# Mutating an antibody against a MarR-type helix-turn-helix protein

The target was an HTH MarR-type domain-containing protein from Pseudomonadota. Its binding site was a mostly helical surface rich in arginine and lysine.

Target sequence: MTRLEIGVGSLKKAAAEFVKTAHALEKGATVRRREQLFFADMPTLLKTLTSERWRMVEHLKRNGPLSINALARQLGRNYKNVHGDVRRLMEIGLVERLEDGRIRVPYSSIIAELKMAA

The starting antibody Fv: VH: QVQLVQSGAEVKKPGASVKVSCKASGYTFTDHVLNWVRQAPGQGLEWMGWIFPGDGQTNYAQKVQGRVTMTADTSTSTAYMDLRSLRSDDTAVYYCARFYDWDSPPDDPNGDVWGQGTTVTVSS VL: DIVMTQTPLSLSVTPGQPASISCKSSQSLEDDDDFTYFYWYLQKPGQPPQLLIYEVSNRFSGVPDRFSGSGSGTDFTLKISRVEAEDVGIYYCMQDSQDSSTFGQGTKVEIK

The site included the target's Asn69, Arg73, Tyr79, Lys80, His83, Arg87 and Arg88. Below, antibody residues carry HC (heavy chain) or LC (light chain), and unprefixed residues belong to the target. Numbering runs sequentially along each chain. Nothing was measured experimentally: every structure and outcome here was computed.

1. HC p.Asp101Glu + HC p.Trp102Glu sharply reduced predicted binding relative to the starting design. Both original CDR-H3 residues had hydrogen-bonded to His83, and the tryptophan had also rested against His83, Val86, Arg87 and Met90. The variant had no reliable pose. Glutamate is probably a poor cover for this partly nonpolar patch, though either mutation could have contributed.

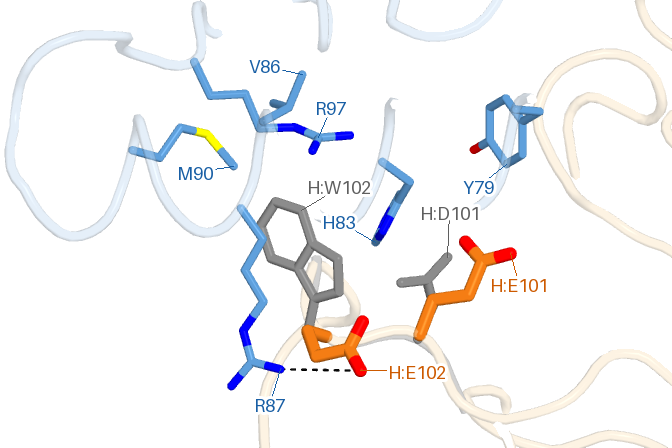
HC p.Asp101Glu + HC p.Trp102Glu near His83, Val86, Arg87 and Met90, with old side chains gray, new ones orange and target residues blue. Here and below, any dashes link polar atoms that lie close in one sampled model; the description keeps to bonds found in a majority of the models.

2. HC p.Asp31Ser + LC p.Tyr37Trp ranked far below the start. HC Asp31 in CDR-H1 had bonded to Tyr79 through its backbone, while LC Tyr37 in CDR-L1 had hydrogen-bonded to Arg87. Serine keeps that backbone, so the bulkier, hydroxyl-free tryptophan seemed the likelier problem, but the new complex was too uncertain to tell.

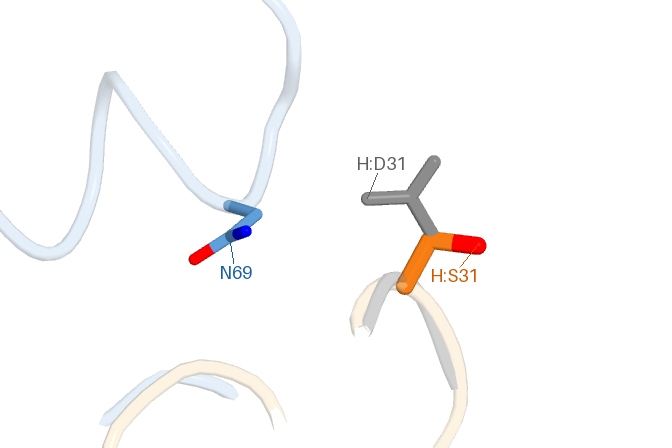
HC p.Asp31Ser beside Asn69, with the variant overlaid on the earlier pose.

3. LC p.Asp33Tyr + LC p.Tyr37Leu, both in CDR-L1, was predicted to impair binding severely. The aspartate had formed salt bridges with Arg53 and Arg88, which neutral tyrosine cannot do, and leucine's side chain cannot hydrogen-bond to Arg87. Removing partners for these arginines may explain why no clear binding mode emerged.

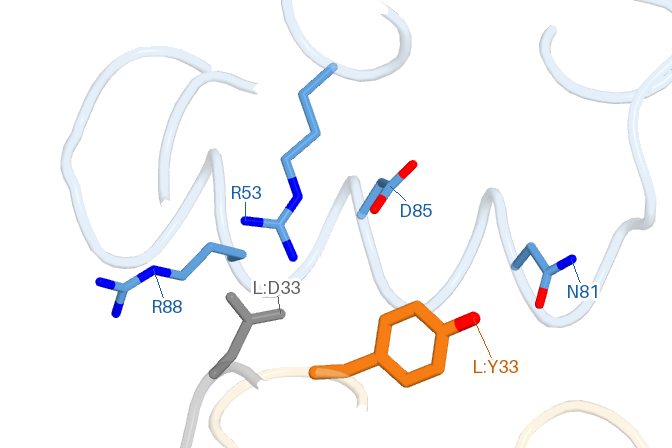
LC p.Asp33Tyr among Arg53, Asn81, Asp85 and Arg88.

4. HC p.Pro105Asp + LC p.Gln98Val improved predicted binding and became the running best. In CDR-L3, the glutamine's backbone hydrogen bond to Lys80 gave way to valine packing against Asn81. HC position 105 in CDR-H3 made no consistent target contact before or after. Elsewhere, HC Trp102 gained contact with Ile68 and a bond to the His83 backbone, and LC Tyr37 settled against Arg87. Better packing or extra negative charge near a basic surface could have been responsible.

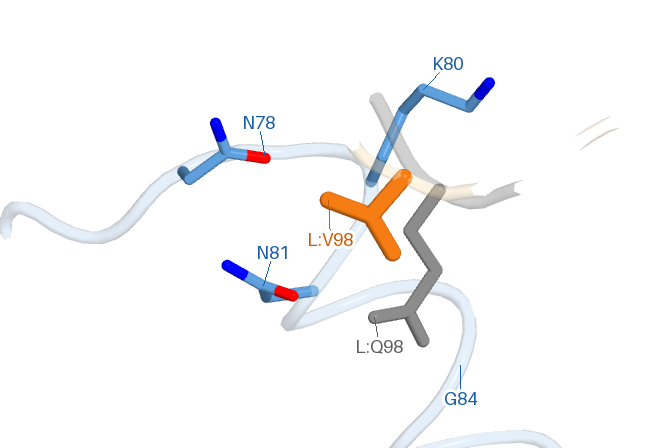
LC p.Gln98Val with Asn78, Lys80, Asn81 and Gly84.

5. With HC p.Gly54Lys + HC p.Asp101Gly, the design ranked far lower than the new running best and could not be placed confidently. HC Gly54 in CDR-H2 had only grazed Asn69 and Arg73, whereas HC Asp101 had packed against and hydrogen-bonded to His83. Lysine may have been repelled by Arg73, and the new glycine may have loosened CDR-H3.

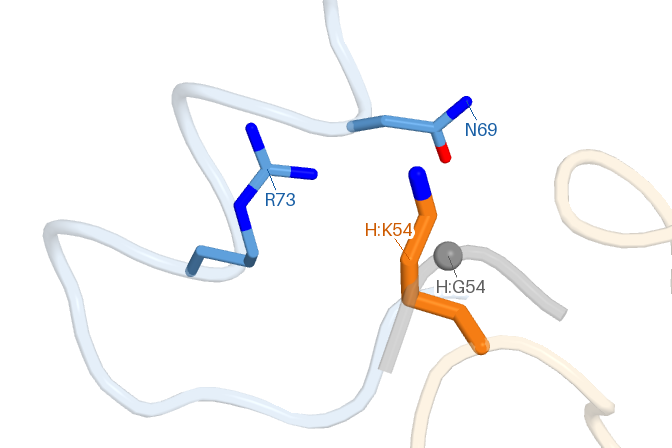
HC p.Gly54Lys next to Asn69 and Arg73.

6. LC p.Tyr37Asp + LC p.Glu55Gln was predicted to weaken binding greatly. Both original residues had held Arg87, the tyrosine through packing and a hydrogen bond, the CDR-L2 glutamate through a salt bridge. No dependable pose remained, suggesting that a short acid at a new position could not replace that arrangement.

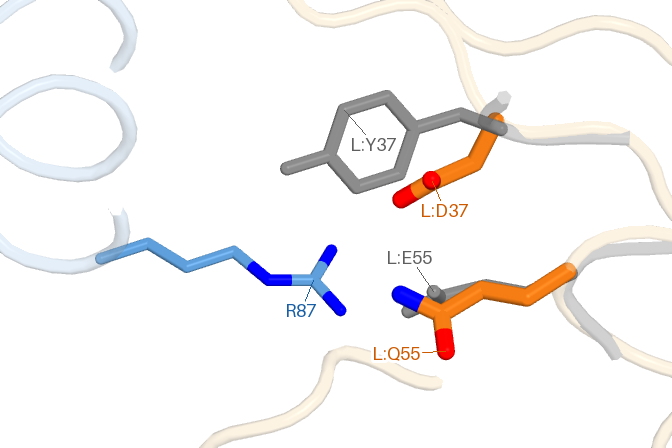
LC p.Tyr37Asp + LC p.Glu55Gln around Arg87, superimposed on the earlier pose.

7. After HC p.Asp55Pro + HC p.Asp101Gly, predicted binding was much reduced and the docking uncertain. HC Asp55 had only brushed Arg73, but proline could have distorted CDR-H2. As in round 5, glycine removed a side chain that engaged His83, making it a shared suspect, although it was never tested alone.

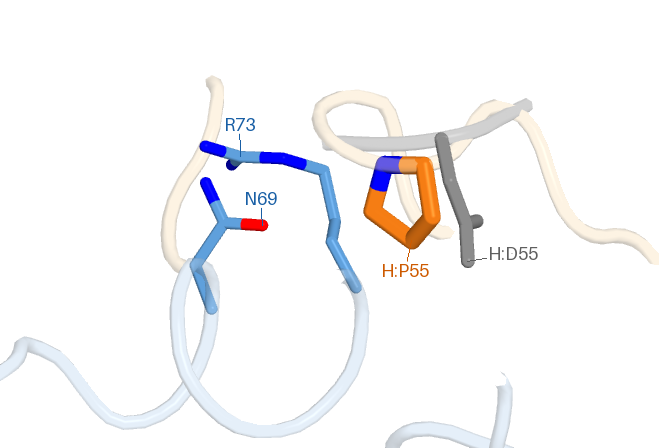
HC p.Asp55Pro near Asn69 and Arg73, laid onto the earlier pose.

8. LC p.Asp33Asn + LC p.Val98Gln ranked far lower, with no trustworthy pose. Restoring glutamine removed the valine that touched Asn81, but the starting design had docked with glutamine there. Suspicion therefore fell more on asparagine, which resembles aspartate in shape but lacks the charge for salt bridges to Arg53 and Arg88.

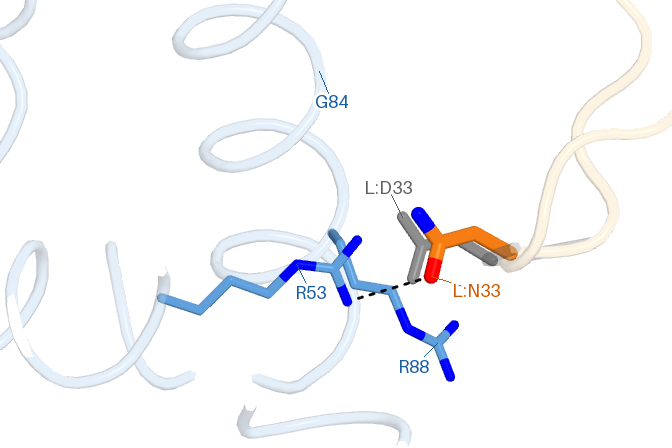
LC p.Asp33Asn with Arg53, Gly84 and Arg88.

9. HC p.Gly54Phe + LC p.Phe35Met strongly reduced predicted binding, leaving the interface unresolved. LC Phe35 in CDR-L1 had lain against Arg87 and Glu91, and flexible methionine may have been a poor substitute for its flat ring. Alternatively, the CDR-H2 turn beside Asn69 and Arg73 may not have tolerated a large residue, consistent with round 5.

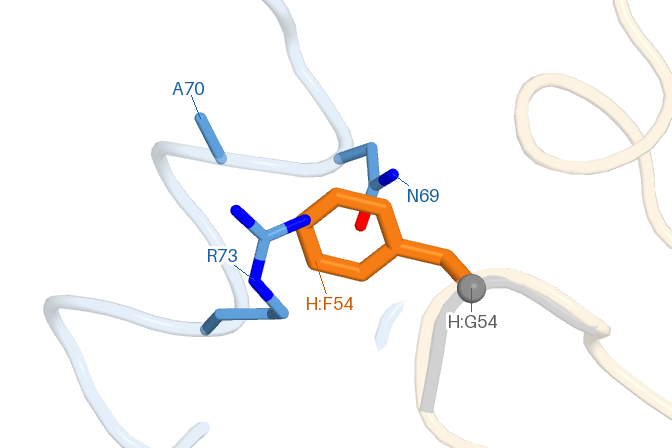
HC p.Gly54Phe by Asn69, Ala70 and Arg73, overlaid on the earlier pose.

10. HC p.Trp50Gln + HC p.Trp102Asn was predicted to impair binding heavily. HC Trp50 in CDR-H2 had supported Lys80, while HC Trp102 had covered Ile68, His83, Val86, Arg87 and Met90 and hydrogen-bonded to His83. Amides can form hydrogen bonds but offer much less packing surface, a plausible reason that no convincing complex appeared.

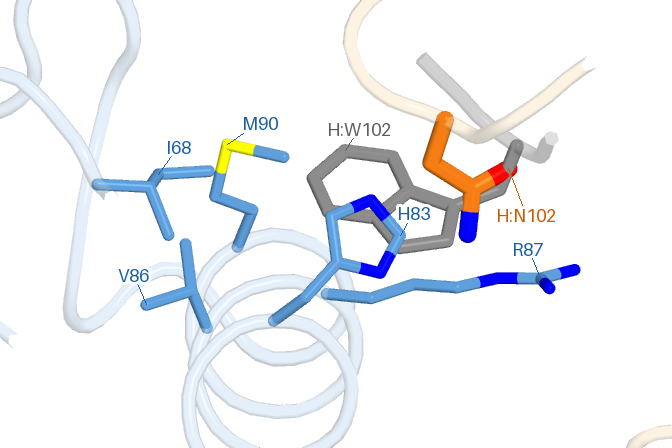
HC p.Trp102Asn facing Ile68, His83, Val86, Arg87 and Met90.

11. HC p.Val33Leu + HC p.Phe52Met ranked higher, and both mutations were carried forward. Leucine in CDR-H1 kept valine's contacts with Tyr79 and Lys80, and methionine in CDR-H2 kept phenylalanine's with Asn69 and Tyr79. HC Gln57 gained a hydrogen bond to the Tyr79 backbone, while HC Asp31 lost its bonds to Asn69 and Tyr79, and HC Asp101 its bond to His83. The fit around Tyr79 may have improved, but the contacts alone did not explain the gain.

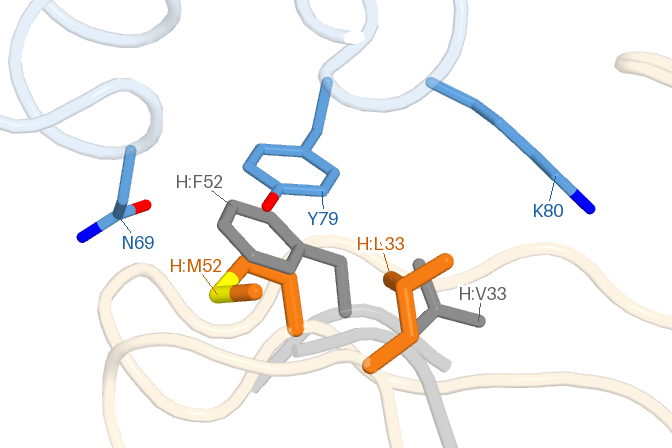
HC p.Val33Leu + HC p.Phe52Met beside Asn69, Tyr79 and Lys80.

12. LC p.Tyr37Pro + LC p.Glu55Leu ranked far below the updated running best and yielded no credible pose. Neither nonpolar replacement could supply the former hydrogen bond or salt bridge to Arg87, which probably left its charge poorly compensated. Proline may also have strained the backbone.

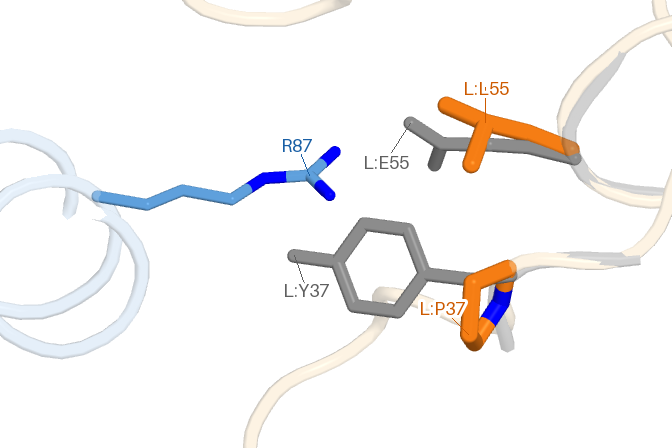
LC p.Tyr37Pro + LC p.Glu55Leu at Arg87, superimposed on the earlier pose.

13. LC p.Tyr37Ile + LC p.Val98Ser was predicted to weaken binding. Isoleucine scarcely reached Arg87, losing the tyrosine's hydrogen bond and packing. Serine hydrogen-bonded to Asn81 where valine had packed, and HC Asp31 regained its backbone bond to Tyr79, apparently without making up the difference. The retained LC Glu55 may be why the decline was milder than in rounds 6 and 12.

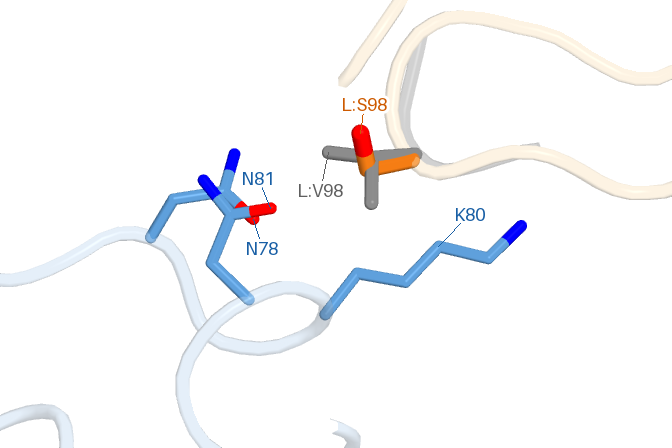
LC p.Val98Ser near Asn78, Lys80 and Asn81.

14. HC p.Asp55Asn + LC p.Ser97Gly was predicted to strengthen binding and became the running best. Where aspartate had only skimmed the target, asparagine hydrogen-bonded to the Asn69 backbone and leaned on Arg73, perhaps because its amide can donate a hydrogen bond. Glycine in CDR-L3 preserved serine's backbone bond to Lys80, while neighboring LC Val98 lost contact with Asn81. Neither mutation could be credited alone.

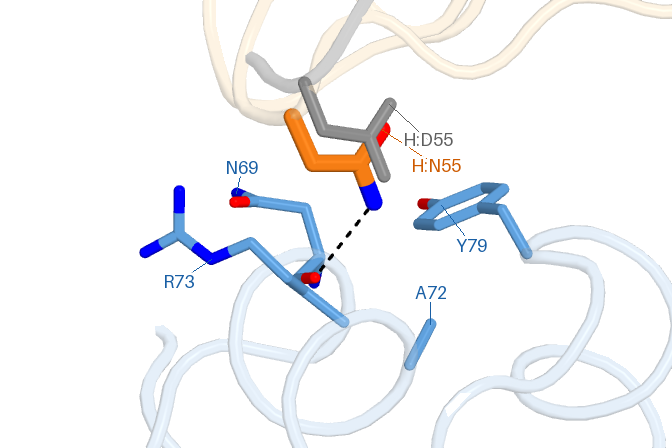
HC p.Asp55Asn among Asn69, Ala72, Arg73 and Tyr79.

The overall best design combined the mutations from rounds 4, 11 and 14. It ranked far higher than the start and had a confidently predicted interface.

Final sequence: VH: QVQLVQSGAEVKKPGASVKVSCKASGYTFTDHLLNWVRQAPGQGLEWMGWIMPGNGQTNYAQKVQGRVTMTADTSTSTAYMDLRSLRSDDTAVYYCARFYDWDSDPDDPNGDVWGQGTTVTVSS VL: DIVMTQTPLSLSVTPGQPASISCKSSQSLEDDDDFTYFYWYLQKPGQPPQLLIYEVSNRFSGVPDRFSGSGSGTDFTLKISRVEAEDVGIYYCMQDGVDSSTFGQGTKVEIK

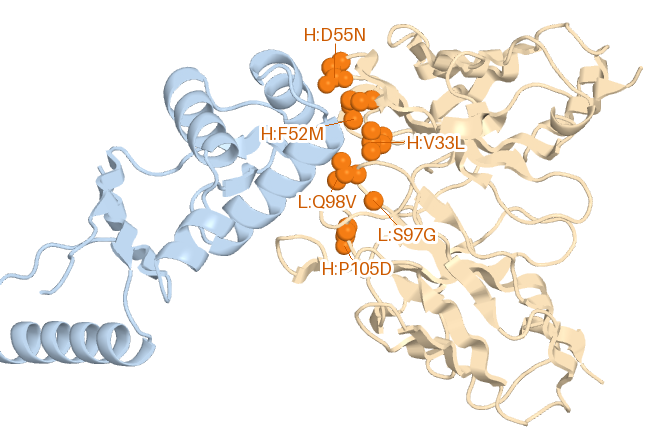
The final complex, with the target pale blue, the antibody pale orange and side chains that differ from the start as orange spheres.

Although paired mutations left individual roles as inferences, the predictions favored well-placed acids against this target's basic residues: LC Asp33 for Arg53 and Arg88, and LC Glu55 for Arg87. LC Asp96, never mutated, paired with Lys80. They also favored aromatics, with HC Trp102 over the His83 and Met90 patch, HC Trp50 against Lys80, and LC Phe35 and LC Tyr37 around Arg87.

Higher-ranking designs placed nonpolar HC Leu33 and HC Met52 against Tyr79, and the best added a neutral amide, HC Asn55, beside Asn69. The changes to avoid, according to the predictions, were neutralizing the salt-bridging acids, replacing those aromatics, putting bulk at HC position 54, and introducing glycine at HC position 101.